The surface covered by this 72-residue minibinder lay on metallothionein SmtA from Enterobacteriaceae. It took in a strand, a loop and a helix near the target's N terminus, along with loops and other segments from farther down the chain.

Target sequence: MFHAVLEWVADPRSVLQTLWSVLRPGGVLSLMFYNAHGLLMHNMVAGNFDYVQAGMPKKKKRTLSPDYPRDPAQVYLWLEEAGWQILGKTGVRVFHDYLREKHQQRDCYEALLELETRYCRQEPYITLGRYIHVTARKPQSKDKV

Starting binder: SNDSALFSELEGSALMAQAADQYDILIGEYGDHSSKMKRARKLWEKAKSYFHKGRYREARRLLNQVLDILFN

Structure prediction before any mutation:
Amino acid sequence: MFHAVLEWVADPRSVLQTLWSVLRPGGVLSLMFYNAHGLLMHNMVAGNFDYVQAGMPKKKKRTLSPDYPRDPAQVYLWLEEAGWQILGKTGVRVFHDYLREKHQQRDCYEALLELETRYCRQEPYITLGRYIHVTARKPQSKDKV
Amino acid sequence: SNDSALFSELEGSALMAQAADQYDILIGEYGDHSSKMKRARKLWEKAKSYFHKGRYREARRLLNQVLDILFN
């Protein structure tokens, strides 16, 4: 299994194409990316409407936000167009960042973790994740038998 | 050549994501004036500069130091 994180990568299509060429048939890719829908939802919950209306432009560096939030539909399309078989999708922090009372992230950690684990592999919660993790396989020639 | 550079870029991207995520969590608790947070940020900005120049070994070394600061 090969693990890749795309949120700081300027040319994700080139990366996916190269990974296709170097993985053997039947090889598994573990891919993580910063979710643009999660970024939008987080800012809407926080009431940052002007920022969202402006297109959520990259701000001056006051935080360490990733360079490249991605549209999940586009990432899934890139994988499928290149021939990858998507095996599974998991949202990362599908509830955590939306808590009204931030101290609960720490104070209620065990309960939050159990609920994250319970819902992280089902829609619509996958698409609310701060990040999305995808597993995909390069098909073997005989997978269709 | 190209495959090694790609894997170094992806390792660097993973470390940057991990460090940035932890920094953003902690900045609310410690504030902008914390010496811990200032040290971490300086190293992270230097690592990001190396990363964008394709100097992935240097970036990774600094990112490991950032992670040490943020998780200790």

All structures and effects described here came from computation, and none from experiment. Each trial made replacements in the parent, meaning the best binder so far.

In trial 1, the predicted effect of p.Leu6Thr + p.Ala17Thr on binding was a large improvement. The starting binder had no reliable placement, but now its Thr6 rested on target Val15 and Thr18, and its Thr17 hydrogen-bonded to target Glu7 and Trp8. Threonine offers both a methyl for packing and a hydroxyl for bonding. Both helix 1 replacements were kept, with the credit undivided.

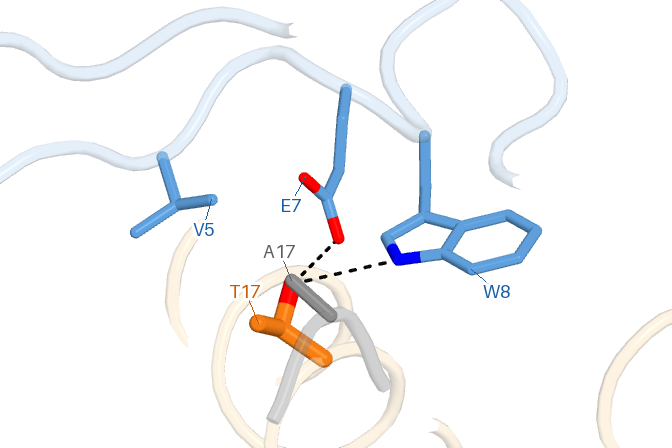
The p.Ala17Thr replacement beside target Val5, Glu7 and Trp8, with the old side chain gray, the new one orange and target residues blue. In every panel, a dashed line is a polar contact in that particular model; the text follows the consensus of the predictions, so the two can differ.

In trial 2, p.Leu10Phe + p.Gly31Ser + p.Lys48Glu severely compromised predicted affinity. No dependable pose remained. In the parent, Leu10 nestled among target Phe2, Ala4, Val15 and Leu19, and Lys48 formed a salt bridge with target Asp67, so crowding and charge repulsion were both plausible causes.

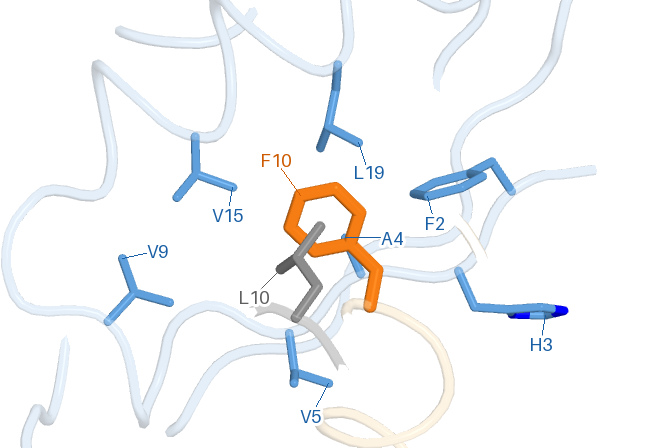
The p.Leu10Phe replacement among target Phe2, Ala4, Val15 and Leu19.

Trial 3 evaluated p.Asp21Gly + p.Phe51Glu + p.His52Trp, and the computed verdict was unfavorable. Binder Phe51 had touched target Trp8, and binder His52 had hydrogen-bonded to target Asp67. Their successors met target Tyr109 in a different pose, suggesting that the original anchoring had been disturbed.

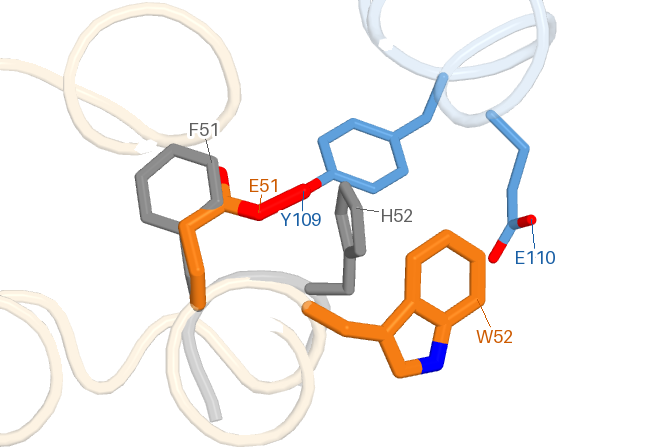
The p.Phe51Glu + p.His52Trp replacements near target Tyr109 and Glu110, with the parent laid onto the new pose.

In trial 4, p.Glu9Gln + p.Tyr23Phe was predicted to roughly preserve affinity. Binder positions 9 and 23 still lay against target Val9 and Leu64, respectively, so neither the charge nor the hydroxyl seemed essential. The parent was retained.

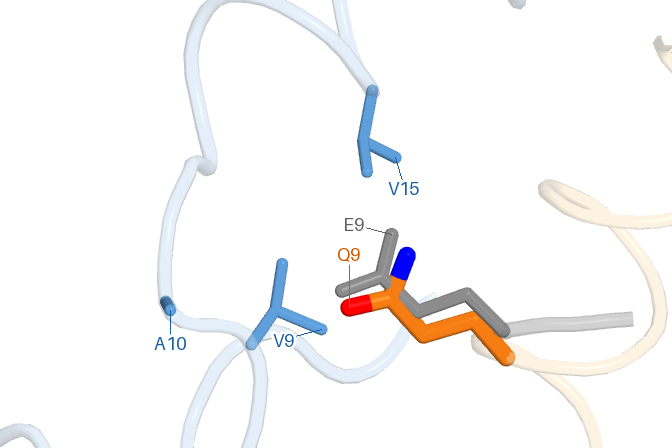
The p.Glu9Gln replacement near target Val9, Ala10 and Val15.

In trial 5, the modelled effect of p.Asp21Pro + p.His52Tyr was a large reduction in binding. The binder could no longer be placed reliably. Its Asp21 had only grazed target Tyr131, but proline may have distorted helix 1, while tyrosine may have broken the bond to target Asp67.

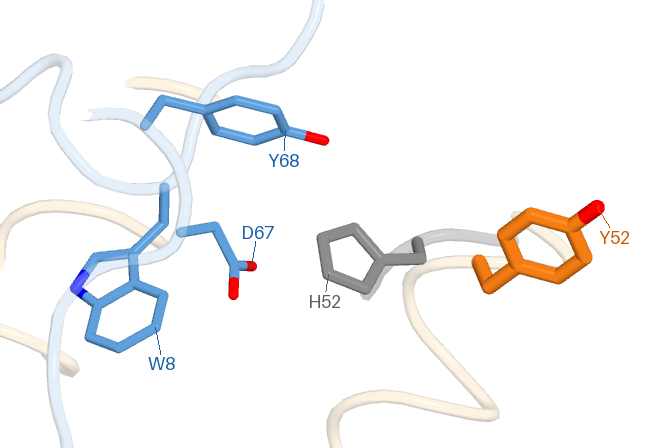
The p.His52Tyr replacement on the parent's pose, near target Trp8, Asp67 and Tyr68.

In trial 6, p.Glu9Lys + p.Tyr23Phe + p.Trp44Tyr sharply weakened predicted affinity, leaving no credible pose. Binder Phe23 had been tolerated before, so suspicion fell on the charge reversal beside target Val9 or the more polar ring against target Trp8 and Leu64.

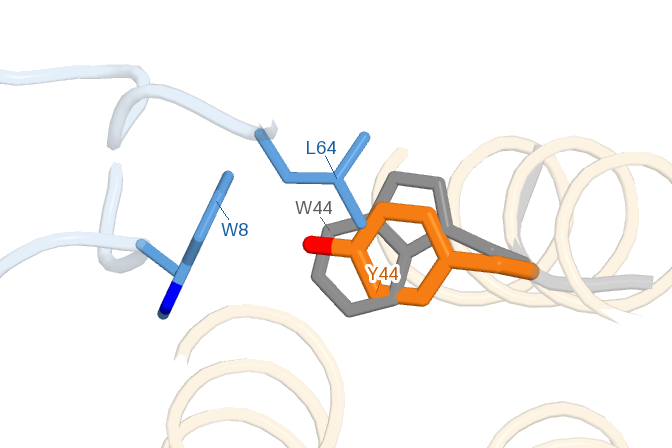
The p.Trp44Tyr replacement on the parent's pose, beside target Trp8 and Leu64.

Trial 7 tested p.Asp24Gly + p.Arg41Lys, and the prediction was strongly unfavorable. Binder Asp24 had hydrogen-bonded to the target backbone at Leu64, and binder Arg41 to that at Lys61 and Arg62. Glycine has no side chain and lysine fewer donors than arginine, which may explain why the pose became uncertain.

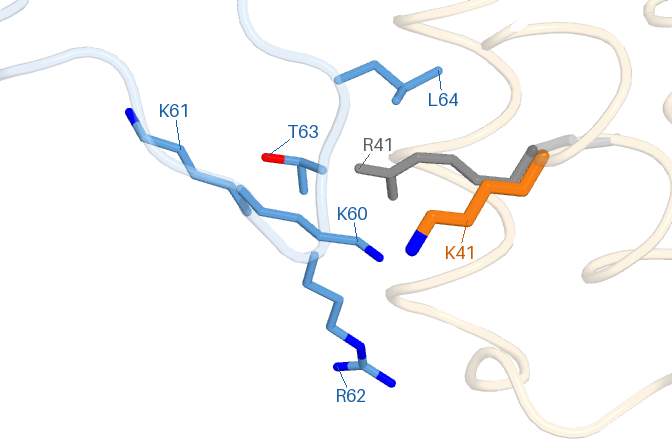
The p.Arg41Lys replacement on the parent's pose, along target Lys60 to Leu64.

In trial 8, p.Met16Trp was predicted to reduce affinity greatly. The binder's flexible Met16 had leaned on target Trp8, whereas the variant found no convincing pose. A rigid indole probably did not fit there.

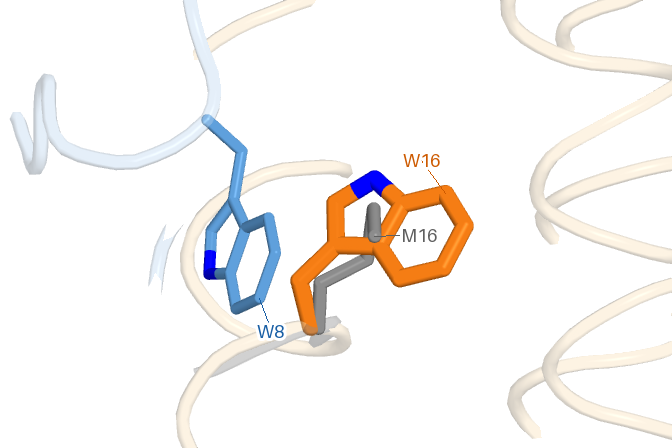
The p.Met16Trp replacement on the parent's pose, next to target Trp8.

In trial 9, the computed effect of p.Leu10Trp was a steep drop in binding. As with phenylalanine, no trustworthy pose survived, but this time the replacement stood alone. The hollow formed by target Phe2, Ala4, Val15 and Leu19 appeared too tight for an aromatic ring.

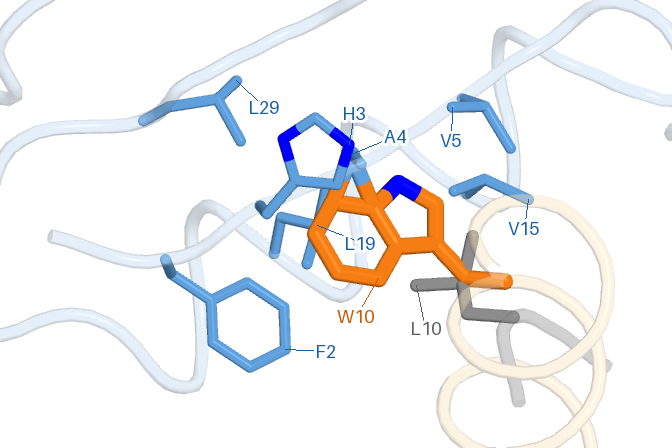
The p.Leu10Trp replacement among target Phe2, Ala4, Val15 and Leu19.

In trial 10, p.Glu9Arg badly compromised expected affinity and left the placement unresolved. Binder Glu9 had simply rested on target Val9, which explained little. Since glutamine was tolerated and lysine appeared in another poor variant, positive charge may have been the problem.

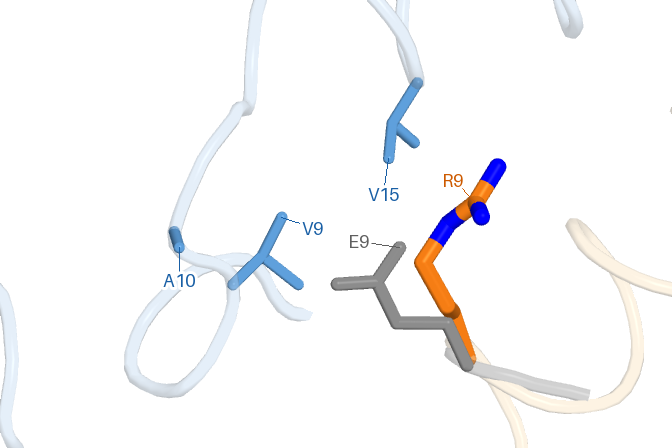
The p.Glu9Arg replacement on the parent's pose, near target Val9, Ala10 and Val15.

Trial 11 evaluated p.Asp3Pro + p.Thr6Val + p.Glu45Leu, and the prediction was favorable. Binder Pro3 settled on target Thr18 and Val22, which aspartate had scarcely reached. Binder Val6 kept the contacts with target Val15 and Thr18, and binder Leu45 gained one with target Arg62. Nonpolar side chains seemed to suit these spots, and all three entered the parent.

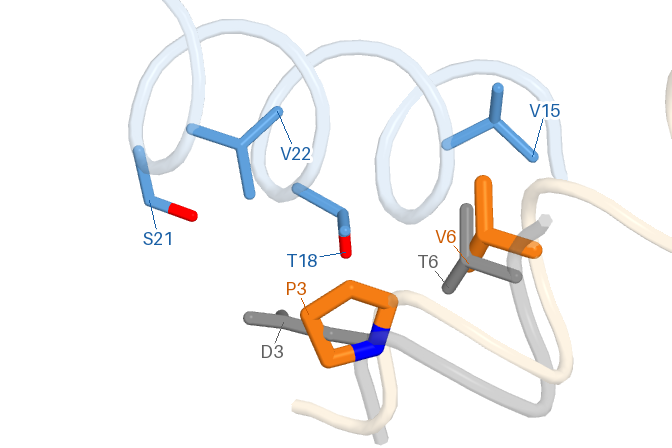
The p.Asp3Pro + p.Thr6Val replacements against target Val15, Thr18 and Val22.

In trial 12, p.Ala14Trp was predicted to lower affinity. Binder Ala14 had just brushed target Val5, while tryptophan met target Arg93, His96, Tyr109 and their neighbors in another pose. Its bulk probably displaced the binder, so its new contacts brought no net gain.

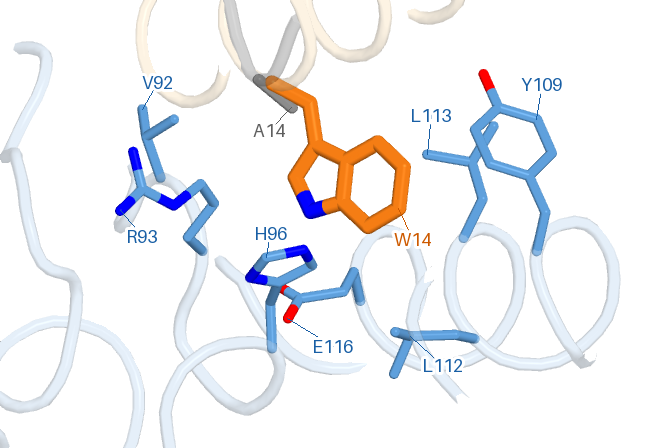
The p.Ala14Trp replacement near target Arg93, His96 and Tyr109, with the parent laid onto the new pose.

In trial 13, the modelled effect of p.Phe7Leu + p.Gly28Glu + p.Trp44Phe was an improvement in binding. Binder Leu7 held target Phe2 but gave up Val22, and binder Phe44 stayed on target Trp8 and Leu64. The smaller side chains may have allowed closer seating, as binder Ala14 and Thr17 now pressed on target Val5. Binder Glu28 made no lasting contact but could have steadied helix 1. All three were carried forward.

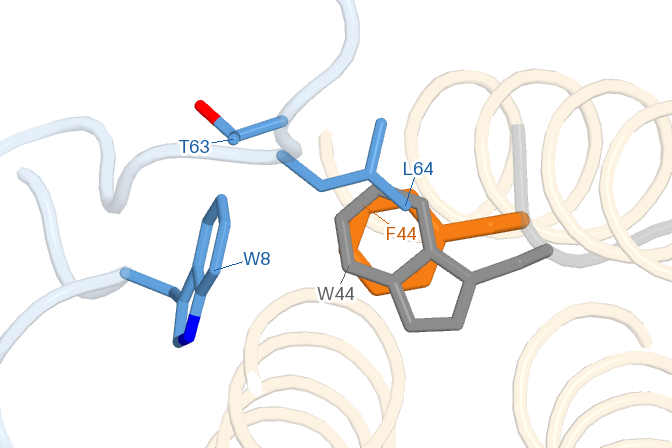
The p.Trp44Phe replacement beside target Trp8, Thr63 and Leu64.

In trial 14, p.Ser13Ala + p.Thr17Ala + p.Phe44Trp compromised predicted affinity. The alanines lost hydrogen bonds to the target's Val5 backbone, Glu7 and Trp8, while binder position 44 kept its partners. The missing hydroxyls were a likely cause, although the larger ring could have contributed.

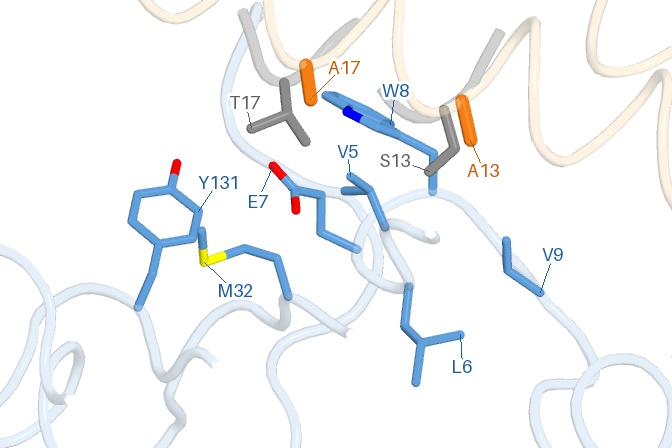
The p.Ser13Ala + p.Thr17Ala replacements near target Val5, Glu7, Trp8 and Tyr131.

Trial 15 tested p.Glu29Gln + p.Lys48Asp + p.His52Ile, and the computed verdict was strongly unfavorable. Binder Gln29 still bonded to target His96, though no longer to Arg106. On helix 2, Asp48 turned the salt bridge with target Asp67 into a meeting of like charges, and Ile52 lost its hydrogen bond there, probably compounding the damage.

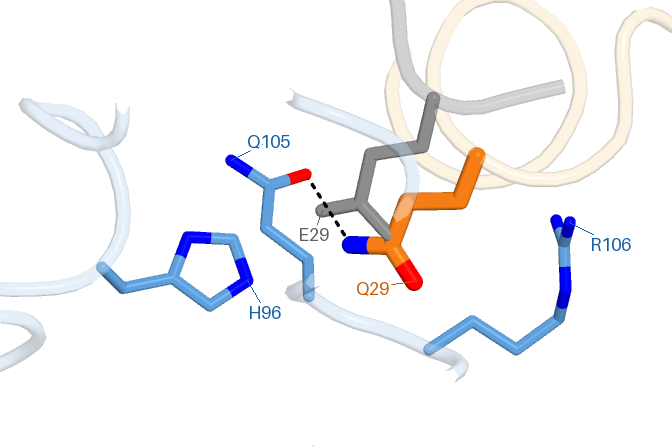
The p.Glu29Gln replacement near target His96, Gln105 and Arg106.

In trial 16, p.Leu10Ile + p.Arg41Lys was predicted to reduce affinity. Binder Ile10 reached only Ala4 in the target's hollow, perhaps because it branches closer to the backbone than leucine. Binder Lys41 lost the bond to the backbone of target Lys61. Either conservative change could have been responsible.

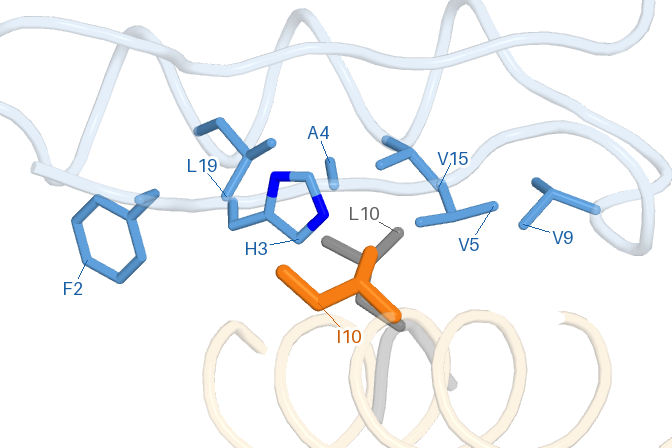
The p.Leu10Ile replacement among target Phe2, Ala4, Val15 and Leu19.

In trial 17, the expected effect of p.Ser1Gln + p.Tyr23Pro + p.Tyr30Glu was a large loss of binding, with no secure pose. Binder Ser1 had been peripheral, but Tyr23 had engaged target Arg62 and Leu64, and binder Tyr30 had lain against target Arg106. Removing both rings and putting proline within helix 1 probably harmed both packing and fold.

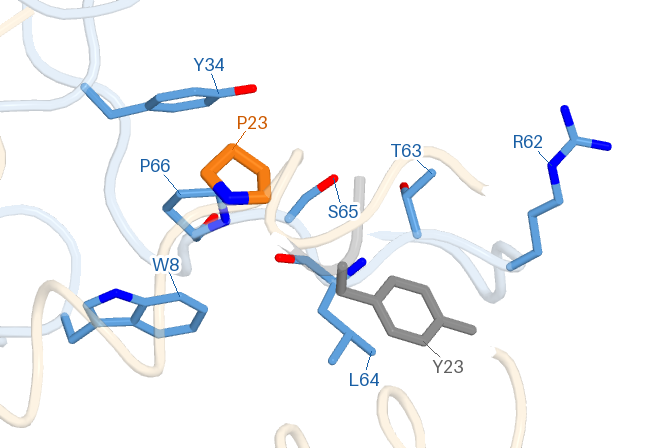
The p.Tyr23Pro replacement on the parent's pose, near target Trp8, Arg62 and Leu64.

In trial 18, p.Ala20Ser boosted predicted affinity and was kept. Serine touched target Trp8 and Leu64 just as alanine had, so the contacts did not explain the gain.

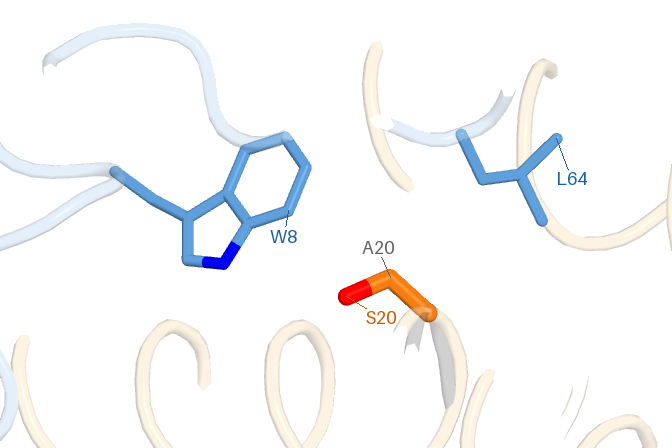
The p.Ala20Ser replacement beside target Trp8 and Leu64.

That variant was the best overall, with a confidently modelled interface and far better predicted binding than the start. It carried p.Asp3Pro + p.Leu6Val + p.Phe7Leu + p.Ala17Thr + p.Ala20Ser + p.Gly28Glu + p.Trp44Phe + p.Glu45Leu.

Final binder: SNPSAVLSELEGSALMTQASDQYDILIEEYGDHSSKMKRARKLFLKAKSYFHKGRYREARRLLNQVLDILFN

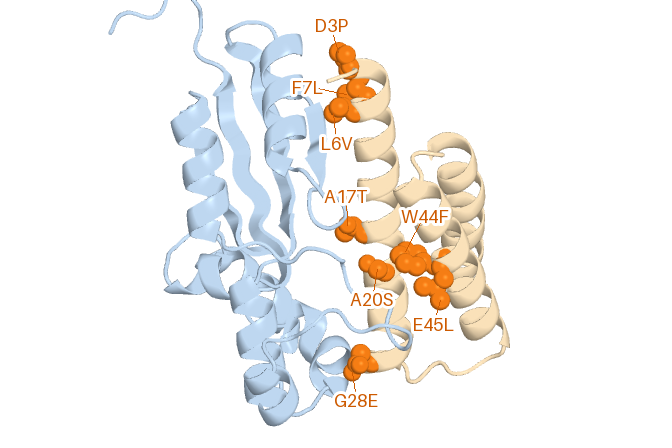
The final complex, with the target pale blue, the binder pale orange and side chains that differ from the start as orange spheres.

The predictions favored modest nonpolar side chains at binder positions 3, 6 and 7, leucine at 10, small residues at 14 and 20, and hydroxyls at 13 and 17. They favored surrounding target Trp8 with binder Met16, Phe44 and Phe51, pairing target Asp67 with binder Lys48 and His52, and keeping binder Arg41 for its bond to the target backbone. They disfavored tryptophan at binder positions 10, 14 and 16 and arginine at 9. On the less direct evidence of combined replacements, they also disfavored proline deep within helix 1 and an acid facing target Asp67.